# Designing a minibinder against a Clostridium PIN domain protein

How does a small protein grip a surface where greasy side chains lie among acids and bases? It must cover the nonpolar patches without stranding a charge or bringing like charges together. That is the problem posed by this site on a PIN domain-containing protein from Clostridium.

Target sequence: MIYAIYKNKIYLANVRQSKVRLKTRVAELGFNELVDLAGNVHKDIFIKEVDMNDVDIIYEVEYRVLYRGNEYKCLKVAKETVDINYITIFTSDSDIANQCGFIKKEQFIFDKDVSLDEIDALIEIKKPILKFSHLKDQKIKIEQKNIRDYLSNIIE

Starting binder, 87 residues: QRFRDFEFIYRRDEGEFDFEKLFEEVEDYLKEDFGYDDEIIQYVLERLRDKLEEYLEEKKEEDNEKFTLITSEIVDDLLFDIIFDPN

A model of the two together, with the target as the first chain:
């Protein structure tokens, strides 16, 4: 997901040309409802279009999972992950897969569903993009005890 | 009005991605949740194909991984651009 910091608040963001579309689920001053291709008004999404030069930063978020001393790429990490209670991790390394109980899904793709209680940490990687791409990535380690609280507070 | 949860795998060494299953899921979603007719759905799918091909090429240039994941999150973001893109 892409985010922007605008006037000291974090928003979901969508970028079009030189504009940033800030997204929120609640009505806020300066945010407007959207109309779709068929003319339907959507009441659960509000947009404010701002100039790229008016945002403080734009970044993409990626996740990794620290599991039994190794860092893995993972599938979806979202607010609903609290209720699902697991994250799917994956590797293309067949030796790791065979040693650590991963299931082969396709050639070079091995995955494993790991419960939130088995995860040592969730790694959040904020990657600045566009005019901010010269800035360093930020990695935040979320220790096991804090994972569920972190997930509950994801902006979606 | 959110896209359903799924993941698709593009293998970079196999060439073209097979969009058939993905487009079946997107078509069902647009019909049932948005009430779109076949004409609007076809327009959306044609635009989605172009955006996904661009995305996959971009990811291929970013790293040397053997595959790219196409998640519901990525598809939702691309659909947002198509559906709410004022011409």
């Amino acid at each position: 997901m892409i985010y922007a910091i605008y006037k000291n608040k974090i928003y979901l963001a969508n970028v079009r040309q030189s504009k940033v579309r800030l997204k929120t689920r609640v009505a806020e001053l300066g945010f407007n409802e959207l109309v779709d291709l068929a003319g339907n008004v959507h009441k659960d999404i509000f947009i404010k279009e701002v100039d790229m030069n008016d945002v403080d930063i734009i970044y993409e978020v990626e996740y990794r999972v620290l599991y039994r001393g190794n860092e893995y790429k993972c599938l979806k990490v979202a607010k609903e992950t609290v209720d699902i209670n697991y994250i799917t991790i994956f590797t293309s390394d067949s030796d790791i897969a065979n040693q650590c109980g991963f299931i082969k899904k396709e050639q070079f793709i091995f995955d494993k569903d790991v419960s939130l209680d088995e995860i040592d940490a969730l790694i959040e990687i904020k990657k600045p993009i566009l005019k901010f791409s010269h800035l360093k990535d930020q990695k935040i380690k979320i220790e096991q005890k804090n994972i569920r609280d972190y997930l509950s507070n994801i902006i979606e | 009005q959110r896209f359903r949860d799924f993941e698709f795998i593009y293998r970079r060494d196999e060439g073209e991605f097979d969009f058939e299953k993905l487009f079946e899921e997107v078509e069902d979603y647009l019909k049932e949740d948005f009430g779109y007719d076949d004409e609007i759905i076809q327009y959306v799918l044609e635009r989605l194909r172009d955006k996904l091909e661009e995305y996959l090429e971009e990811k291929k240039e970013e790293d040397n991984e053997k595959f790219t994941l196409i998640t519901s999150e990525i598809v939702d973001d691309l659909l947002f651009d198509i559906i709410f893109d004022p011409n």

All structures and binding outcomes here are computed predictions, and none comes from an experiment. At each step, a script mutates the incumbent, the best design so far. Residues belong to the binder unless marked as the target's.

## 1. E65D+K66L+I82Y

Q: Loop residue Glu65 forms a salt bridge with target Lys73, Lys66 rests on target Phe108, and helical Ile82 grazes target Leu37. What happens when all three change?

A: The predicted result is a tie, so the starting design stays. Each replacement keeps its predecessor's partner, and the shorter Asp65 still reaches the lysine.

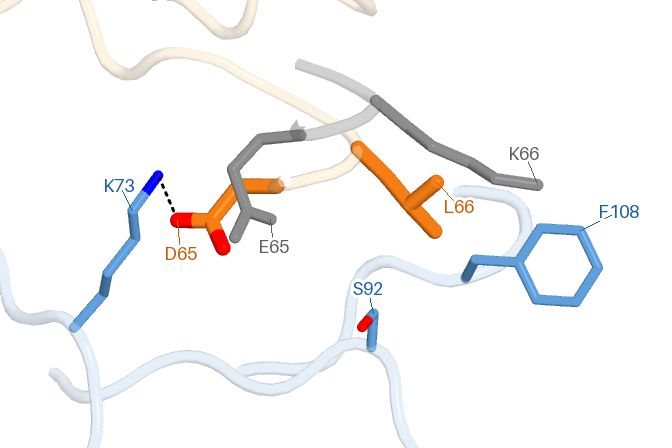
E65D and K66L near target Lys73, Ser92 and Phe108, with old side chains gray, new ones orange and target residues blue. In every panel, a dashed line is a polar contact in that particular model; some don't hold up in repeat predictions, and the text doesn't count them.

## 2. I40L+E65Q

Q: Ile40, in the second helix, lies against target Leu37 and Ala38, while Glu65 pairs with target Lys73. What comes of reshaping one and neutralizing the other?

A: Little changes in silico, and neither mutation is kept. Leu40 covers the same patch and Gln65 hydrogen-bonds to the lysine, suggesting that a neutral polar partner can suffice.

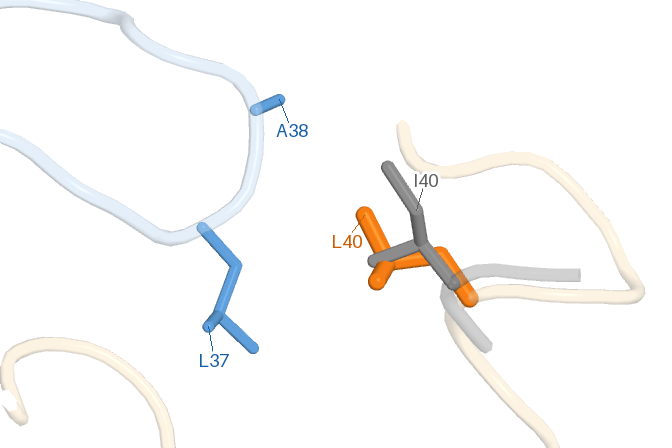
I40L beside target Leu37 and Ala38.

## 3. R2K+R11L+E65D

Q: Arg2 sits near the like charge of target Arg25. Arg11, on the first strand, binds target Glu106 and the Gln107 backbone, and Glu65 pairs with target Lys73. How does this trio fare?

A: It draws level with the incumbent in silico and is set aside. Lys2 has no lasting contact and Asp65 keeps its salt bridge. Leu11 leans on target Ile109, perhaps making up for the lost polar bonds.

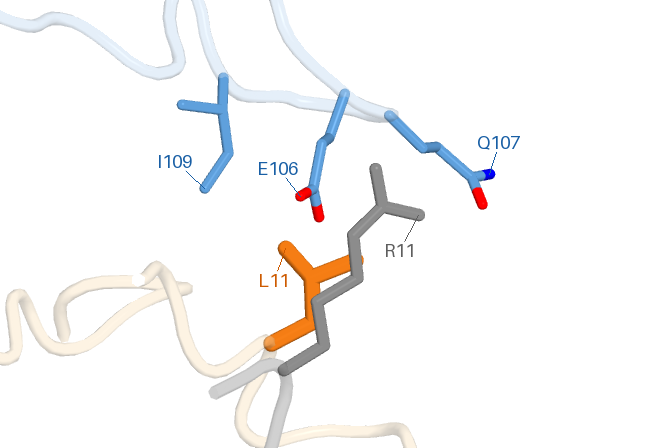
R11L with target Glu106, Gln107 and Ile109.

## 4. R11K+F67I

Q: Arg11 engages target Glu106 and Gln107, and Phe67, on the second strand, covers target Phe90 and Ile109. What do smaller side chains do here?

A: They are expected neither to help nor to hurt, so the incumbent stands. Lys11 finds no stable partner and Ile67 retains only target Ile109. The contacts do not explain why these losses cost so little.

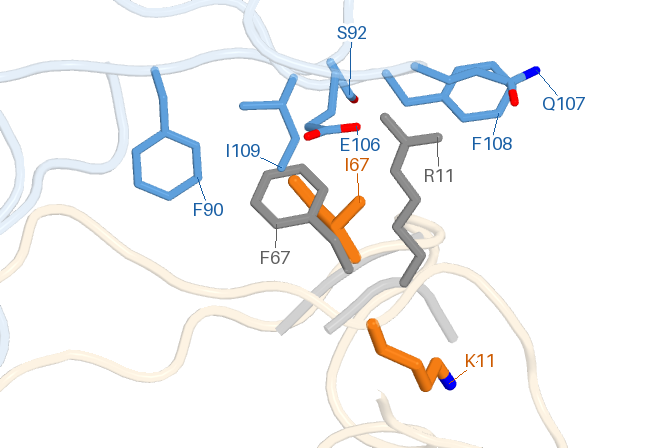
F67I and R11K among target Phe90, Ser92, Glu106, Gln107, Phe108 and Ile109.

## 5. Q1I+Y36N+E65K

Q: Gln1 has no regular partner. Loop residue Tyr36 lies on target Asp36 and Ala38, hydrogen-bonding to the former, and Glu65 pairs with target Lys73. Where do these mutations lead?

A: The variant underperforms in silico and is dropped. Ile1 skims target Ile45, Asn36 loses touch with the target, and Lys65 puts a positive charge beside target Lys73. The missing ring, the repulsion or both could be responsible.

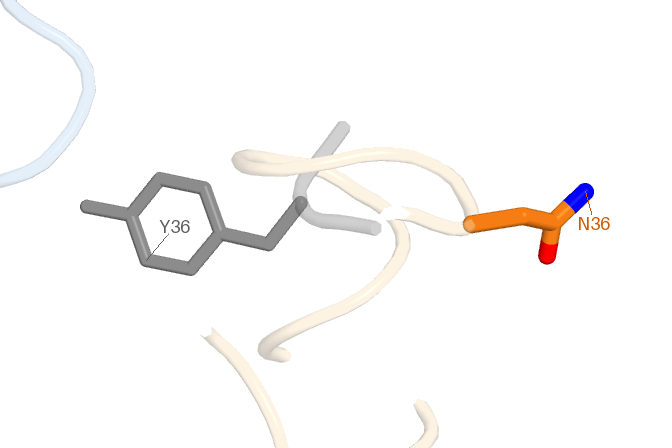
Y36N, with the old binder overlaid on the new pose and no target residue near enough to be drawn.

## 6. E7Y+P86N

Q: Glu7, on the first strand, rests against target Leu75, and Pro86, in the tail, against target Arg16. What follows from tyrosine and asparagine in their places?

A: The pair outperforms the starting design in silico and becomes the incumbent. Tyr7 spreads over target Leu75 and Phe90 and hydrogen-bonds to target Asp111, while Asn86 only brushes target Val35. A ring with a polar tip plausibly suits a greasy patch edged by an acid, though neither mutation is tried alone.

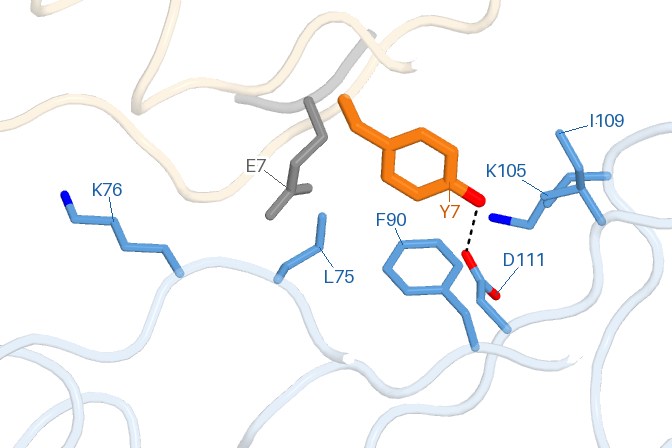
E7Y amid target Leu75, Lys76, Phe90, Lys105, Ile109 and Asp111.

## 7. Y36F+E58R+L69I

Q: Tyr36 contacts target Asp36 and Ala38, helical Glu58 has no settled partner, and Leu69, on the second strand, meets target Phe90. What is the effect of changing them together?

A: The set is expected to help, and all three mutations carry forward. Phe36 keeps the packing without the hydrogen bond, so the hydroxyl appears dispensable. Ile69 stays on target Phe90 and Arg58 remains unpaired. Elsewhere, Phe34 gains target Asp36 and the Asp85 backbone bonds to target Arg16, but no single mutation can claim the credit.

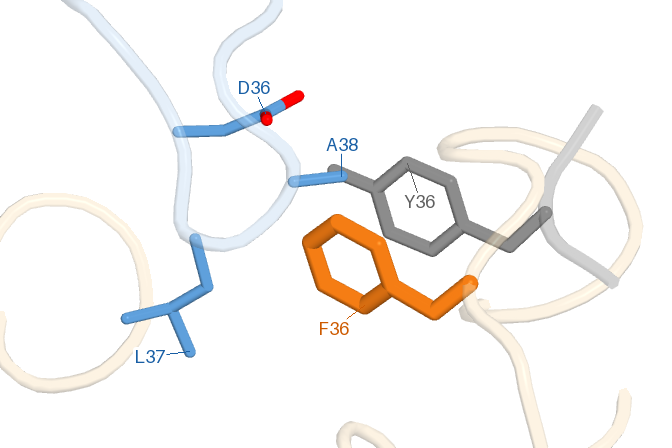
Y36F next to target Asp36, Leu37 and Ala38.

## 8. I9R+R11D+F36S

Q: Ile9, on the first strand, sits on target Glu106 and Ile109. Arg11 now hydrogen-bonds to target Gln107, and Phe36 covers target Asp36 and Ala38. How do new charges and a serine compare?

A: They are expected to hurt, and are discarded. Arg9 gains a salt bridge to target Glu106, but Asp11 and Ser36 both disengage. As in step 5, a small polar residue at 36 accompanies a setback and Phe34 leaves target His42, hinting that the ring supports its neighbor.

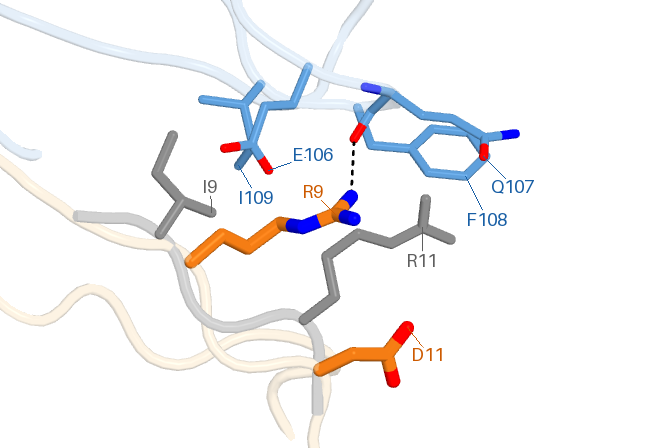
I9R and R11D facing target Glu106, Gln107, Phe108 and Ile109.

## 9. E65D+D81N

Q: Glu65 pairs with target Lys73, and Asp81, in the third helix, now pairs with target Arg16. What if one acid shortens and the other becomes an amide?

A: The computed outcome is about even, leaving the incumbent in place. Asp65 preserves its pairing, while Asn81 hydrogen-bonds to target Asn14 instead. A charge at 81 seems optional.

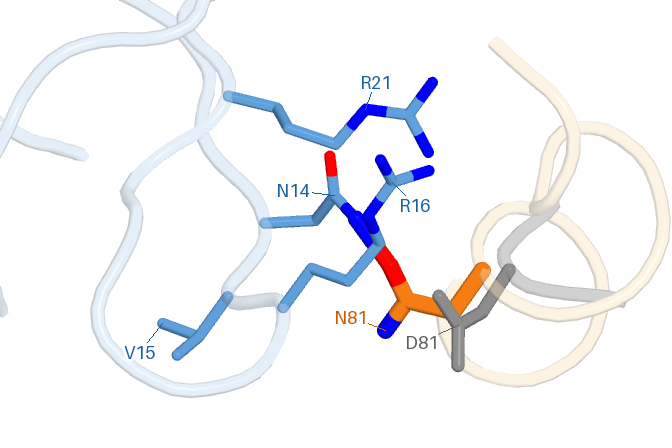
D81N near target Asn14, Val15, Arg16 and Arg21.

## 10. R11P+E53N+D77E

Q: Arg11 bonds to target Gln107, helical Glu53 has no consistent contact, and Asp77, in the third helix, just reaches target Asn14. What do these replacements bring?

A: No clear difference emerges in silico, and none is adopted. Pro11 and Asn53 hold nothing, and Glu77 only grazes target Met1, Ile2 and Asn14. The bond made by Arg11 apparently contributes little.

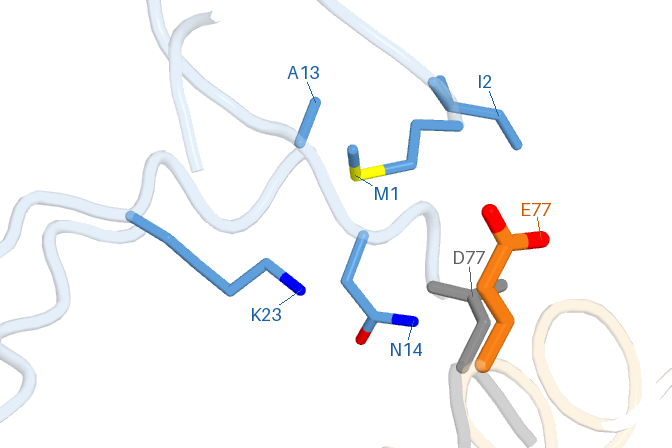
D77E with target Met1, Ile2, Ala13, Asn14 and Lys23.

## 11. F67K+E73I+N87V

Q: Phe67 lies on target Ile109, and helical Glu73 on target Met1. The terminal Asn87 touches target Leu34 and Val35 and hydrogen-bonds with target Arg21 and Val35. How does this exchange of polar and nonpolar residues turn out?

A: It underperforms by a wide margin in silico and is rejected. Lys67 shifts to target Phe108, Ile73 stays on target Met1, and Val87 merely brushes target Arg16. Tyr7 also loses its bond to target Asp111. Placing a charge by a greasy patch and releasing the tail are both plausible causes.

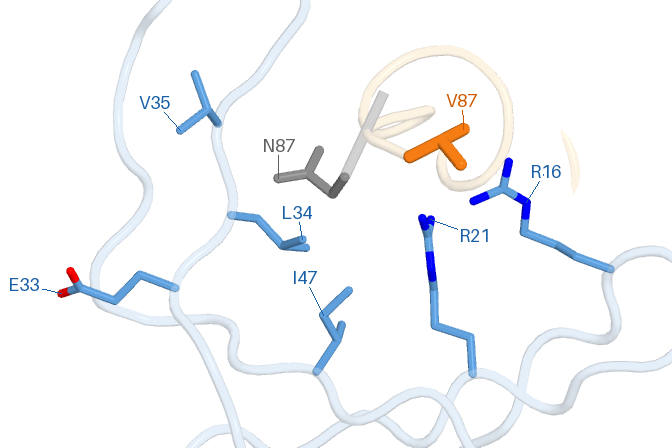
N87V among target Arg16, Arg21, Glu33, Leu34, Val35 and Ile47.

## 12. Y7F+F34A+F67M

Q: Tyr7 contacts target Leu75 and Asp111. Phe34, in the first helix, presses on target Asp36 and His42, and Phe67 on target Ile109. What happens when all three aromatics change?

A: The changes are expected to hurt, so the incumbent remains. Met67 keeps its partner, but Phe7 cannot hydrogen-bond to target Asp111 and Ala34 scarcely reaches target Asn40. The lost hydroxyl and the lost bulk are the likelier culprits.

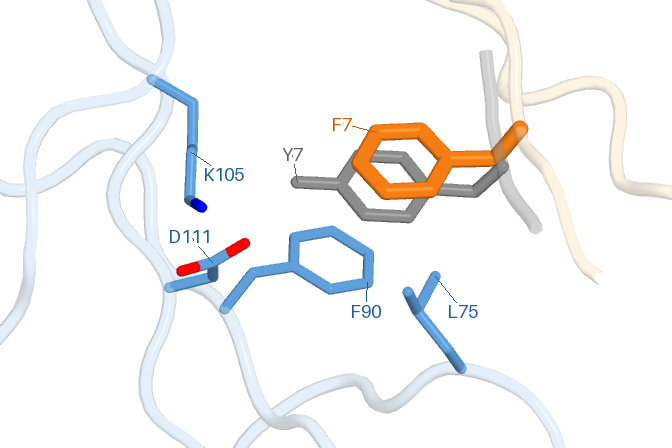
Y7F beside target Leu75, Phe90, Lys105 and Asp111.

## 13. Q1N+D5E+F34N

Q: Gln1 is unengaged, loop residue Asp5 touches target Lys76, and Phe34 meets target Asp36 and His42. How does an all-polar set of replacements do?

A: This design underperforms the incumbent in silico and goes no further. Asn1 skims target Lys76 and Glu5 stays against it. Asn34 hydrogen-bonds to target Asp36 and, through its backbone, target Asn40, but leaves target His42. Together with step 12, this suggests that position 34 benefits from a broad nonpolar face.

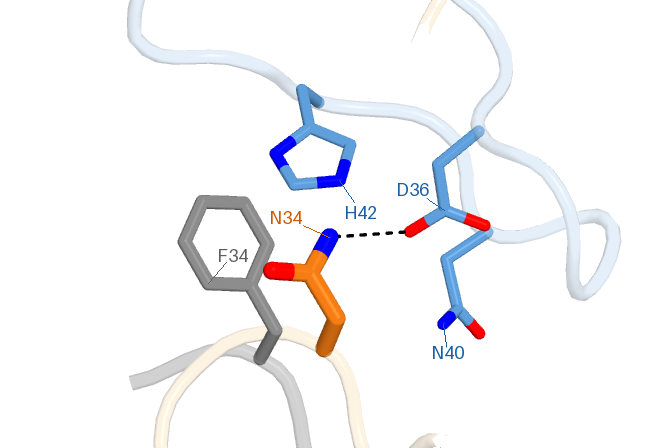
F34N with target Asp36, Asn40 and His42.

## 14. I9V+E73D+I83K

Q: Ile9 rests on target Glu106 and Ile109, and Glu73 on target Met1. Ile83, in the third helix, packs against target Asp36 and shares a backbone hydrogen bond with target Leu37. What results from two trims and a lysine?

A: The combination is expected to hurt and is not retained. Val9 keeps its partners and Asp73 moves to target Lys76. Lys83 preserves the backbone bond but neither packs nor pairs with target Asp36. Nearby tail contacts also slip, so a loosened helix end may be the cause.

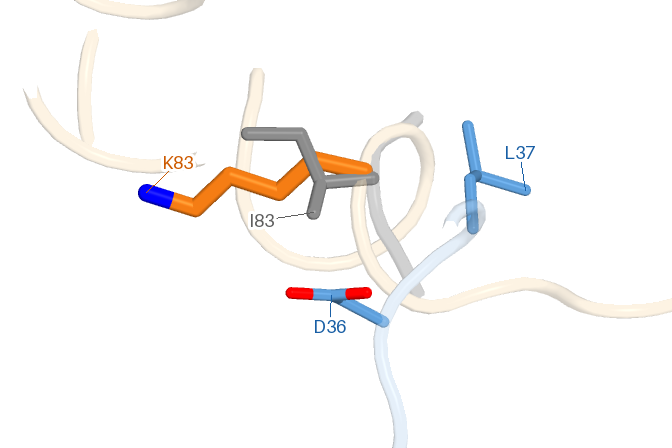
I83K by target Asp36 and Leu37.

## 15. R11K+E65D+D81N

Q: Arg11 bonds to target Gln107, Glu65 pairs with target Lys73, and Asp81 with target Arg16. What do these familiar mutations do together?

A: The variant outperforms the incumbent in silico and replaces it. Lys11 packs on target Glu106 and Ile109, forms a salt bridge with the former and bonds to the target Gln107 backbone. Asp65 keeps its pairing, and Asn81 bonds to target Arg21 and the Val15 backbone. Step 9 lacks only R11K and ties, so the lysine appears to make the difference. Its failure to engage in step 4 suggests that the benefit depends on its surroundings.

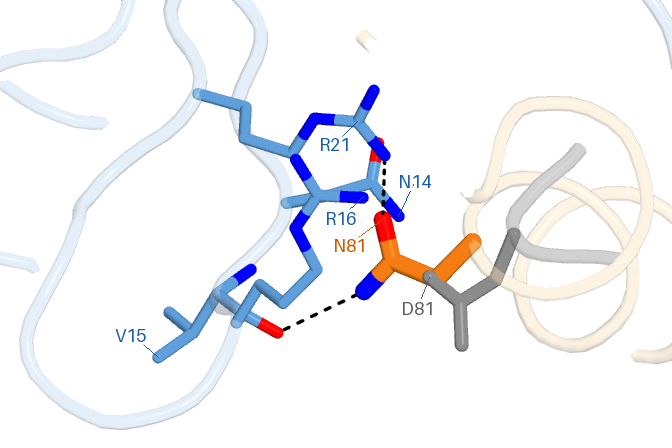
D81N alongside target Asn14, Val15, Arg16 and Arg21.

## What this target wants

The overall best design comes from step 15 and carries E7Y+R11K+Y36F+E58R+E65D+L69I+D81N+P86N. It far outperforms the start in silico, with a confidently predicted interface.

Final binder: QRFRDFYFIYKRDEGEFDFEKLFEEVEDYLKEDFGFDDEIIQYVLERLRDKLEEYLERKKEEDNDKFTIITSEIVDDLLFNIIFDNN

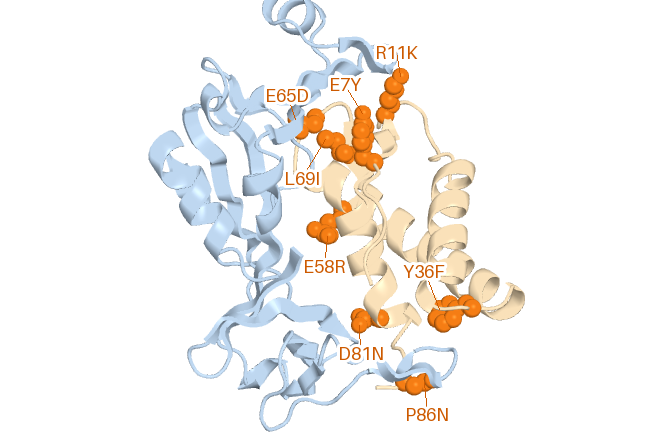
The whole final complex, with the target pale blue, the binder pale orange and side chains that differ from the start as orange spheres.

The predictions favor nonpolar cover in two regions. On the binder's strands, Tyr7, Ile9, Phe67 and Ile69 cover target Leu75, Phe90 and Ile109, with the tyrosine hydroxyl reaching target Asp111. In the other region, aromatic rings at 34 and 36, with Ile40 and Ile83, lie against target Asp36 to Ala38 and His42. Phe80 and Phe84 pack around target Leu34 from start to finish, although no step mutates them.

For the polar contacts, the predictions favor lysine at 11 by target Glu106, an acid at 65 by target Lys73, and a hydrogen-bonding residue at 81, with the tail lying along target Arg16 and Arg21.

They disfavor designs with small residues at 34 or 36, lysine at 65, 67 or 83, no hydroxyl at 7, or valine at 87. Each of these appears only alongside other mutations, so the individual warnings remain inferences.